The starting design was a nanobody set against a largely helical surface of a recombinase from unclassified Candidatus Absconditabacteria. Nothing here was tested at the bench: the structures and all changes in binding were computed.

Target: MKKKKTAGPTRSKLVQKLDQVFSVYIRLLVADKDGYITCPLCGARVHWTKAHNMHFITRSVYKYRRDEKNCHAGCVKCNVILHGNYIVYTRRMQRKYGEILVDEMINDRQIMKIATSSLQEMIDHYQSMVDELKRTKGL

Starting nanobody: QVQLQESGGGLVQAGGSLRLSCAASGSISIFHKMGWYRQAPGKQREFVAISLDGGTIYAGSVKGRFTISRDNAKNTVYLQMNSLEPEDTAVYYCNVLHNQKFYWGQGTQVTVSA

Here is the predicted structure of the unmutated complex.
């Protein structure tokens, strides 16, 4: 027996959708006109569709999960095979943002609560950015 | 809390120019992303331009005609709109995305007559 439609998506489905569109945004933002990113850890040139959204501070820390300073387009070798390549990643973060910011991020214990309505607004925002980045870069 | 106030809207003939301003209640240098959206009657709110660290992003429909800029000394974000077309008629909203929350201004009406 077919069930009736239910109300809008659950919070967990909104988080999943936001993470997906945010990952695409991060990769497209740094893609060149041919669609390639350069991994900031090893220098490998990777097509954005095969690139990963790498997190310096792990995704389980919601404060940083969608922080654009914490997220970088990188290759599968650094992100998966080398488990984030964190020795190199830490050095790159320190060079780009300074040791003070990096220490603050590593030691931050704050819990950030995000309203469900904010999740939908962010989804719409990042989807708009993705659409325009694709159009502008011809991807 | 972030408070935003738009100004500079009005009525202009096609081909004309307007400059929108968005004053913030604090230093704008701390905001990674500030931008402009617009909403025409009966349409969804749509992206126009965003200023972020390391660059700008424009909607295809306004690229080459609109320019976003910041003046940190005045805590103000601008949208210079040139070569206006009737299709640019909308309420224009300034926004900030800060700490995973959107802050919006009240909006300013822009009307472009043929």
């Amino acid at each position: 027996m077919k069930k009736k439609k239910t109300a809008g998506p659950t919070r967990s489905k909104l988080v999943q959708k936001l993470d997906q569109v945010f990952s695409v945004y991060i990769r497209l933002l740094v893609a060149d006109k041919d669609g390639y990113i350069t991994c900031p850890l090893c220098g490998a040139r990777v097509h954005w569709t095969k690139a990963h959204n790498m997190h310096f501070i792990t995704r389980s820390v919601y404060k940083y999960r969608r922080d654009e300073k914490n997220c970088h387009a990188g290759c599968v070798k650094c992100n998966v095979i080398l488990h984030g390549n964190y020795i190199v990643y830490t050095r790159r973060m320190q060079r780009k943002y300074g040791e003070i910011l990096v220490d603050e991020m590593i030691n931050d214990r704050q819990i950030m609560k995000i309203a469900t309505s904010s999740l939908q607004e962010m989804i719409d925002h990042y989807q708009s950015m993705v659409d325009e980045l694709k159009r502008t870069k011809g991807l | 809390q972030v408070q935003l106030q738009e100004s500079g809207g009005g009525l202009v003939q096609a081909g004309g120019s307007l400059r929108l301003s968005c004053a913030a209640s604090g230093s704008i240098s701390i905001f990674h992303k500030m931008g402009w959206y617009r909403q025409a009657p009966g349409k969804q709110r749509e992206f126009v331009a965003i200023s972020l660290d390391g660059g700008t992003i424009y909607a295809g429909s306004v690229k080459g005609r609109f320019t976003i800029s910041r003046d940190n000394a005045k805590n103000t974000v601008y949208l210079q709109m040139n070569s206006l077309e009737p299709e640019d008629t909308a309420v224009y909203y300034c926004n900030v995305l800060h700490n995973q929350k959107f802050y919006w201004g009240q909006g300013t009406q822009v009307t472009v007559s043929a």

Residues are numbered sequentially along each chain, without an antibody scheme. The nanobody's CDR2 and neighbouring framework rested on the target helix bearing M129 and E132, while CDR3 reached toward M122 and the backbone around K63. From CDR1, K33 formed a salt bridge with the target's E68 and hydrogen bonds to its Y25 and H125. This design was the first template, meaning the best so far, against which a candidate was judged.

The first candidate combined I50T and A59M in CDR2 with F102Y in CDR3, and its predicted binding was much weaker. I50 had lain against the target's M129 and F102 against E121, M122 and H125, while A59 only grazed E132. Adding hydroxyls at two packing positions may have been costly, but the complex could not be modelled reliably enough to tell.

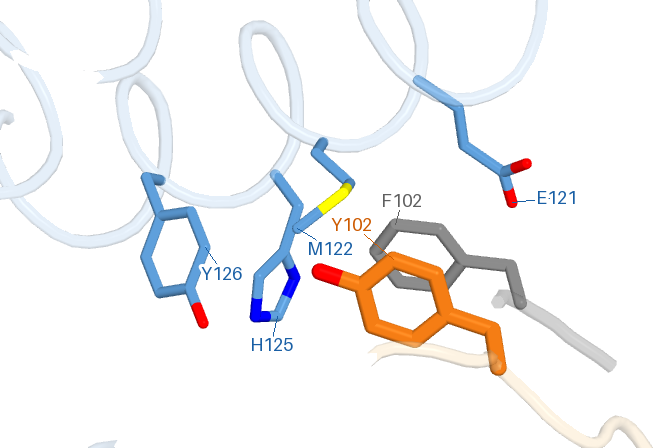
F102Y beside the target's E121, M122, H125 and Y126, with the old side chain gray, the new one orange and target residues blue. Each close-up shows one of several predicted models, with close polar atoms joined by dashes; the text follows the consensus of the predictions, so the two can differ.

Next came L52M and Y58A in CDR2, with F102W, and this candidate underperformed in silico. Methionine only brushed the target's L29, where leucine had packed, and tryptophan kept E121 and H125 but lost M122. Position 58 stayed peripheral. Either loss of hydrophobic contact could have contributed.

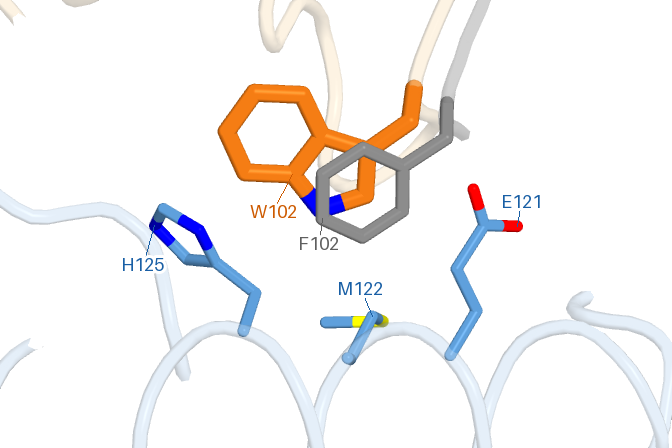
F102W with the target's E121, M122 and H125.

With L52I and the CDR3 mutations Q100Y and F102L, the nanobody was expected to be a weaker binder. Positions 52 and 102 kept their partners. Q100 had hydrogen-bonded to the target's R66 and the backbone of Y62 and K63; tyrosine bonded along the backbone from K63 to D67 and packed more widely. The broader contact did not explain the result.

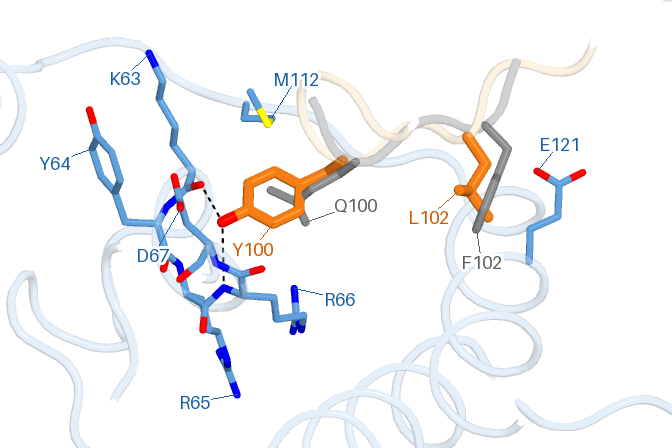
Q100Y and F102L with the target's K63 to D67, M112 and E121.

Trimming three side chains, through I50V, A59G and the CDR3 mutation L97A, was predicted to be damaging. Valine still reached the target's M129, and position 59 remained marginal. Alanine, however, lost the contact that L97 had made with Y126, a plausible cost, though it was not isolated.

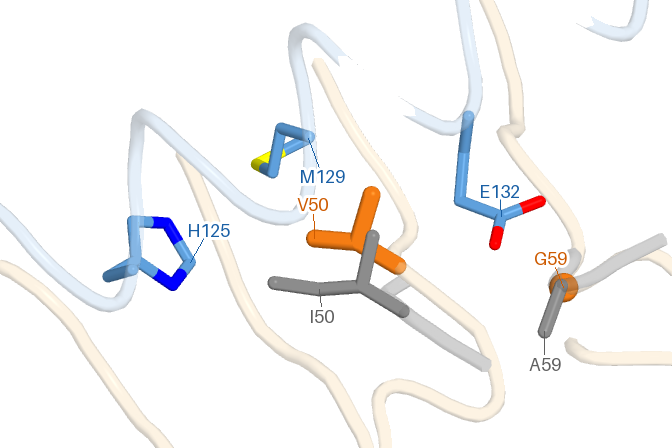
I50V and A59G near the target's H125, M129 and E132.

H32Y in CDR1, paired with Q100N, outperformed the template in silico. H32 had had no steady partner, whereas tyrosine lay against the target's K69. The shorter asparagine gave up the bonds to Y62 and R66, kept the one to the K63 backbone, and added M112 to its packing on I114 and M122. Either mutation could have been responsible, and both went into the new template.

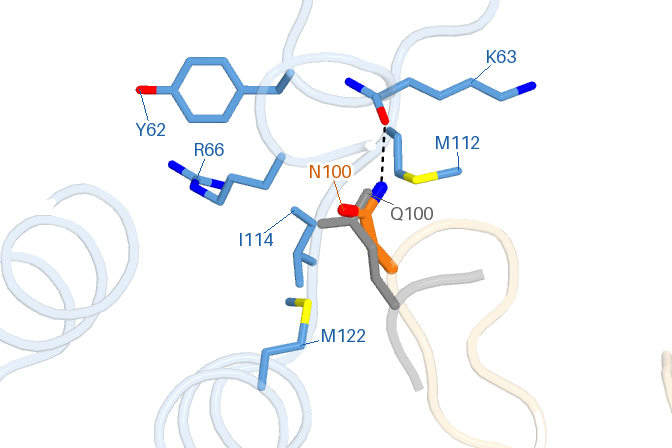
Q100N among the target's Y62, K63, R66, M112, I114 and M122.

Predicted binding was weaker when S29Y in CDR1 was combined with F102L. Neither residue at position 29 engaged the target, and leucine kept phenylalanine's partners. Elsewhere, the nanobody's K33 lost its bond to Y25 and framework F47 slipped off M129, suggesting a subtly altered fit.

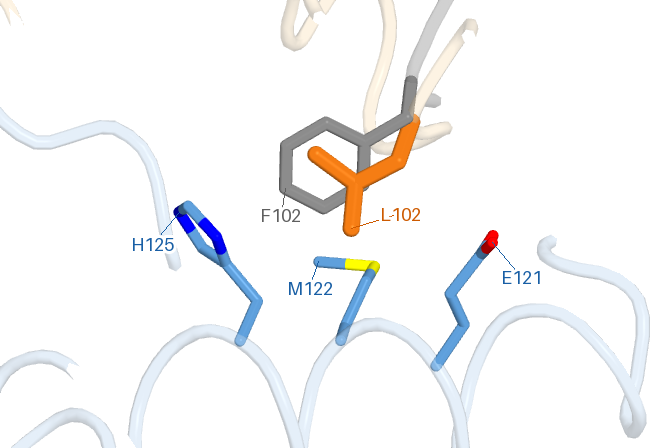
F102L against the target's E121, M122 and H125.

N100Y alone was predicted to be damaging. Tyrosine added packing on the target's K63 and R66, but bonded to the backbone of Y62 and R66 instead of K63. Over in CDR2, I50 lost H125 and I57 lost E132, although other contacts formed. The bulky ring may have been accommodated at the expense of the fit elsewhere.

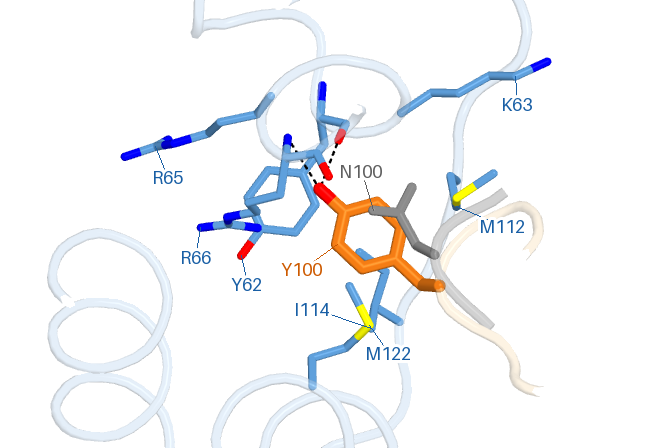
N100Y with the target's Y62, K63, R65, R66, M112, I114 and M122.

Pairing N100Y with Y58S also underperformed in silico. Serine merely skimmed the target's E132 and T136. This time tyrosine retained the K63 backbone bond, yet the nanobody's I50 came away from both H125 and M129. Keeping that bond was evidently not sufficient.

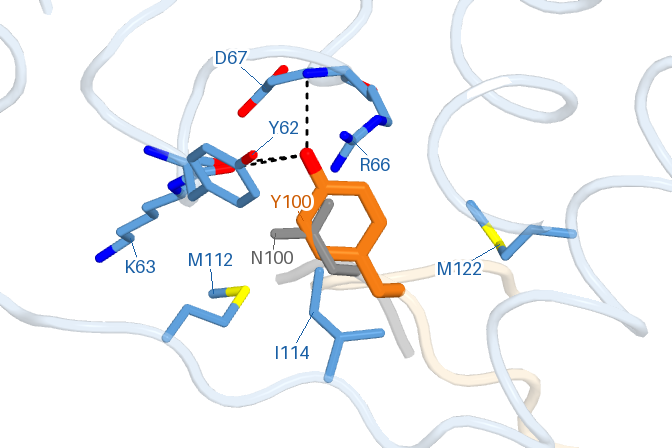
N100Y with the target's Y62, K63, R66, D67, M112, I114 and M122.

A candidate carrying L52N, Y58F and F102H was expected to be a far weaker binder. No dependable bound arrangement emerged. More polar residues had replaced the leucine on the target's L29 and the phenylalanine on M122 and its neighbours, but their separate effects could not be read.

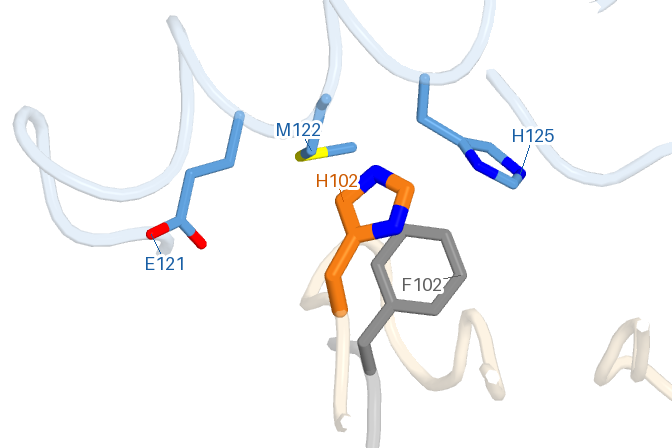
F102H near the target's E121, M122 and H125.

F102L by itself made predicted binding weaker. Leucine still met the target's E121 and H125 but lost M122, and the nanobody's I50 and I57 each shed a contact. A flat aromatic ring probably covered this stretch of helix better than a smaller, branched side chain.

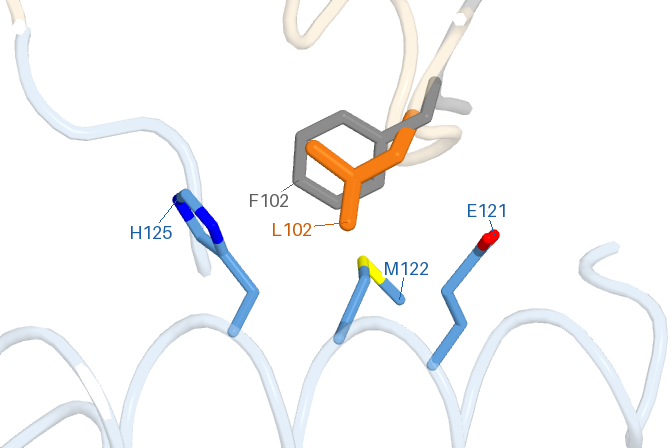
F102L alongside the target's E121, M122 and H125.

The combination of I30P in CDR1 with L52T and G55A in CDR2 was predicted to be advantageous. Positions 30 and 55 had no steady target contact before or after, and threonine traded leucine's packing on L29 for a light touch on Y25 and E68. The contacts offered no clear explanation, though proline and alanine might have stiffened their loops. All three mutations were carried forward in the template.

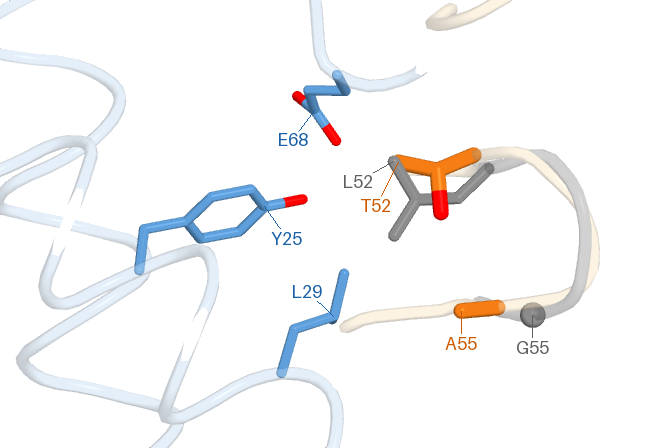
L52T and G55A with the target's Y25, L29 and E68.

With N100T, predicted binding became much weaker. Threonine still packed on the target's M112 and M122, but lost I114 and the K63 backbone bond, while the nanobody's K33 and I50 stopped packing on H125. Its short, branched side chain probably could not reach where asparagine's amide had.

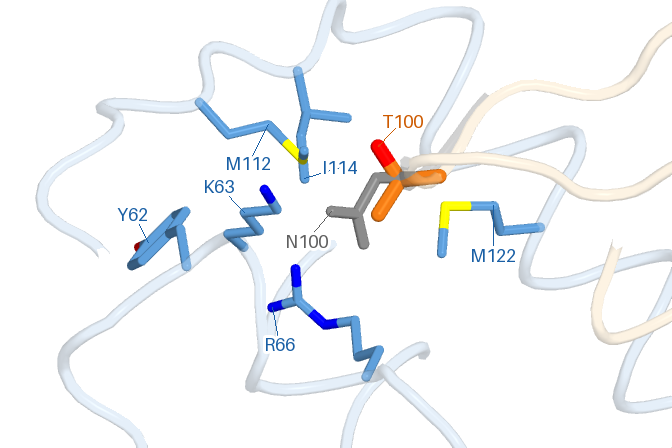
N100T among the target's Y62, K63, R66, M112, I114 and M122.

F102R was predicted to be severely damaging, and left no trustworthy model of the complex. Although the target's E121 offered a possible charge partner, phenylalanine had also packed on M122 and H125, a job for which a flexible, charged side chain was probably ill suited.

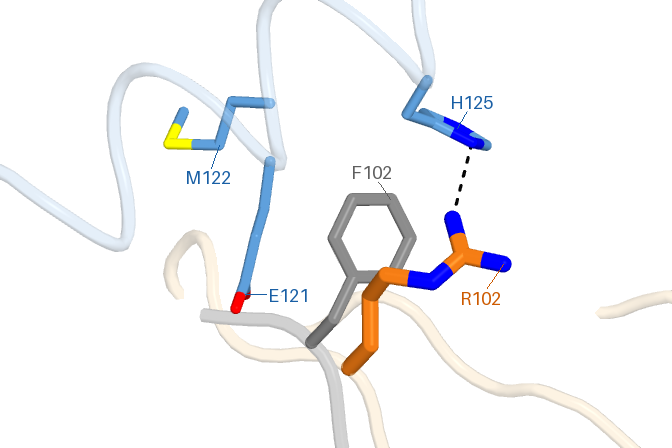
F102R beside the target's E121, M122 and H125.

L97F and K101V, both in CDR3, were predicted to be tolerated, with essentially no change. Phenylalanine held the target's M122 but lost Y126, which the nanobody's K33 picked up. Position 101 hardly reached S118 with either residue. The template stayed as it was.

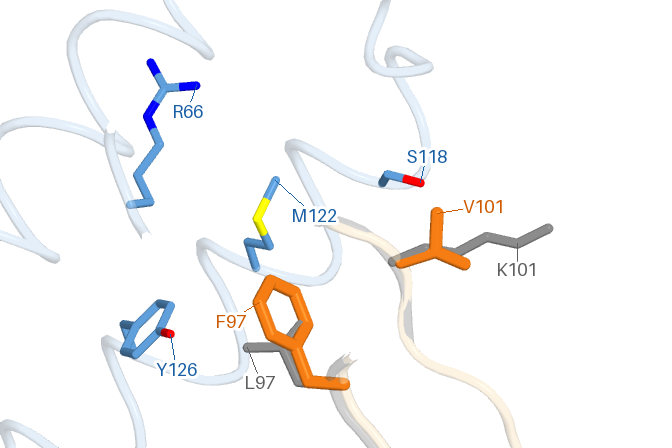
L97F and K101V near the target's R66, S118, M122 and Y126.

L97K together with N100Y underperformed badly in silico. Lysine left the target's M122 and Y126 for H125, on which the nanobody's K33 and I50 no longer packed, and tyrosine again bonded to the Y62 and R66 backbone. Since N100Y alone had cost less on an earlier template, a charge at hydrophobic position 97 probably added to the harm.

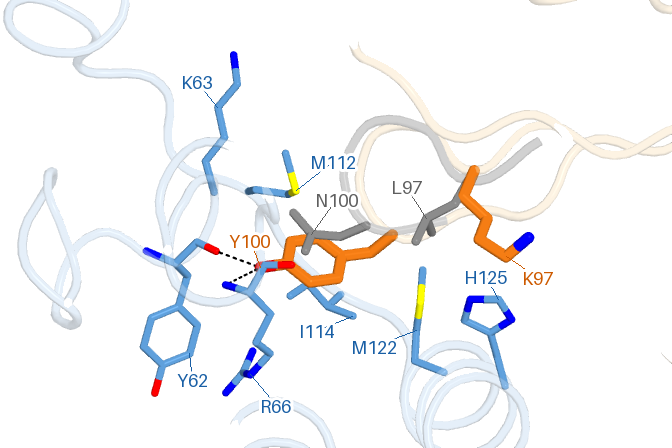
N100Y and L97K with the target's Y62, K63, R66, M112, I114, M122 and H125.

K33I with K101R was expected to give a weaker binder. Isoleucine could pack on the target's E68, but could replace neither the salt bridge nor the hydrogen bonds to Y25 and H125. Arginine at 101 stayed at the fringe near S118, so the lost polar network was the likelier cause.

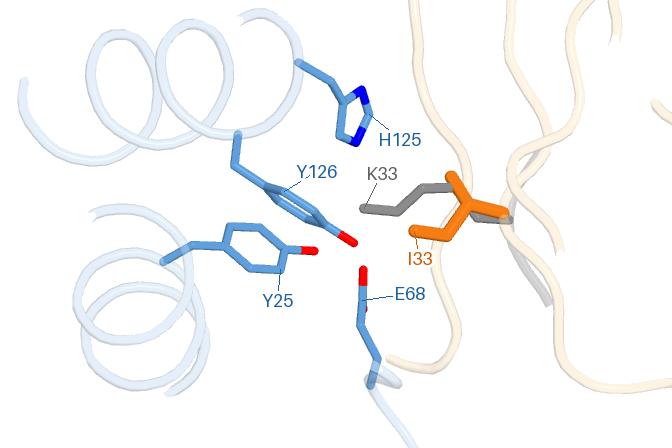
K33I with the target's Y25, E68, H125 and Y126.

For Y32M with L97V and N99T in CDR3, predicted binding was far weaker. Methionine abandoned tyrosine's contacts with the target's E68 and K69, valine lost leucine's packing on M122 and Y126, and threonine only brushed M112, where N99 had packed. The nanobody's F31 gained the target's Y97 and L101, apparently too little to offset these combined losses.

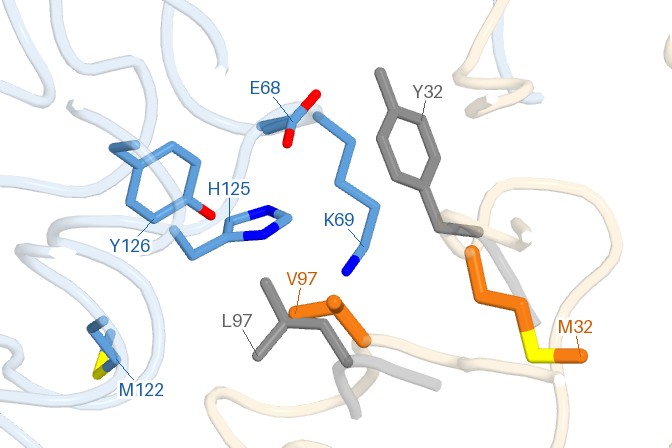
L97V and Y32M with the target's E68, K69, M122, H125 and Y126.

The single mutation Y32E made predicted binding stronger, and it joined the template. Glutamate gave up the packing on the target's E68 and K69 and found no steady partner, while the nanobody's L97 lost Y126. Its F31, however, settled on the target's Y97 and L101. Removing the tyrosine may have let CDR1 shift, as it seemed to with methionine, this time with CDR3 left unmutated.

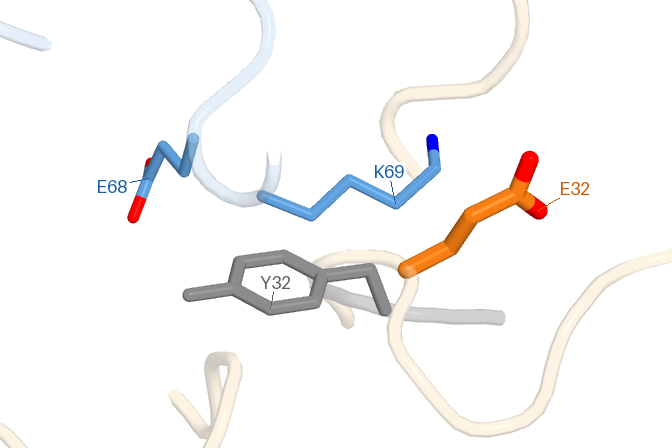
Y32E near the target's E68 and K69.

That candidate was the best overall. It carried I30P, H32E, L52T, G55A and Q100N, had a confidently modelled interface, and was expected to be a much stronger binder than the starting design.

Final nanobody: QVQLQESGGGLVQAGGSLRLSCAASGSISPFEKMGWYRQAPGKQREFVAISTDGATIYAGSVKGRFTISRDNAKNTVYLQMNSLEPEDTAVYYCNVLHNNKFYWGQGTQVTVSA

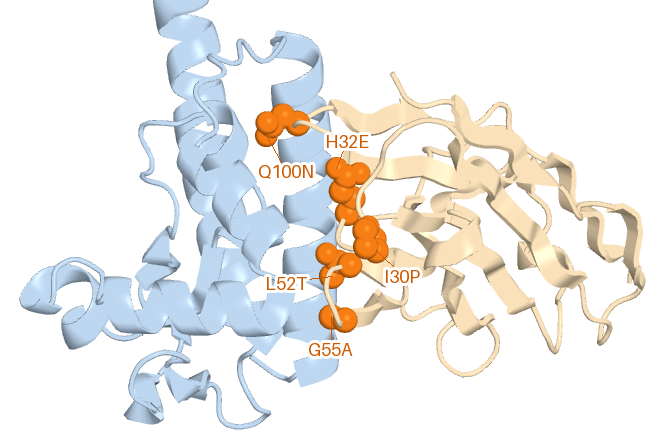
The whole final complex, with the target pale blue, the nanobody pale orange and side chains that differ from the start as orange spheres.

For this target, the predictions favored hydrophobic cover along the helix from E121 to L133. The nanobody supplied it with phenylalanine at 102, leucine or possibly phenylalanine at 97, and F47, I50 and I57 around the target's M129. Its F31 and N99 extended the packing to the target's Y97 and M112.

Around that cover, they favored well-placed polar groups: lysine at 33 for the target's E68, Y25 and H125, and asparagine at 100 for the K63 backbone. In the final model, the nanobody's T52 also bonded to E68, D53 to K96 and Y97, and framework Y37, G60 and W104 to H125, E132 and E121, respectively. Glutamate was preferred to tyrosine at 32, even without a steady contact of its own.

The predictions argued against leucine or arginine at 102 and tyrosine or threonine at 100. Less directly, they discouraged shrinking or charging position 97 and removing the lysine at 33. Touching more of the target was no guarantee of stronger predicted binding.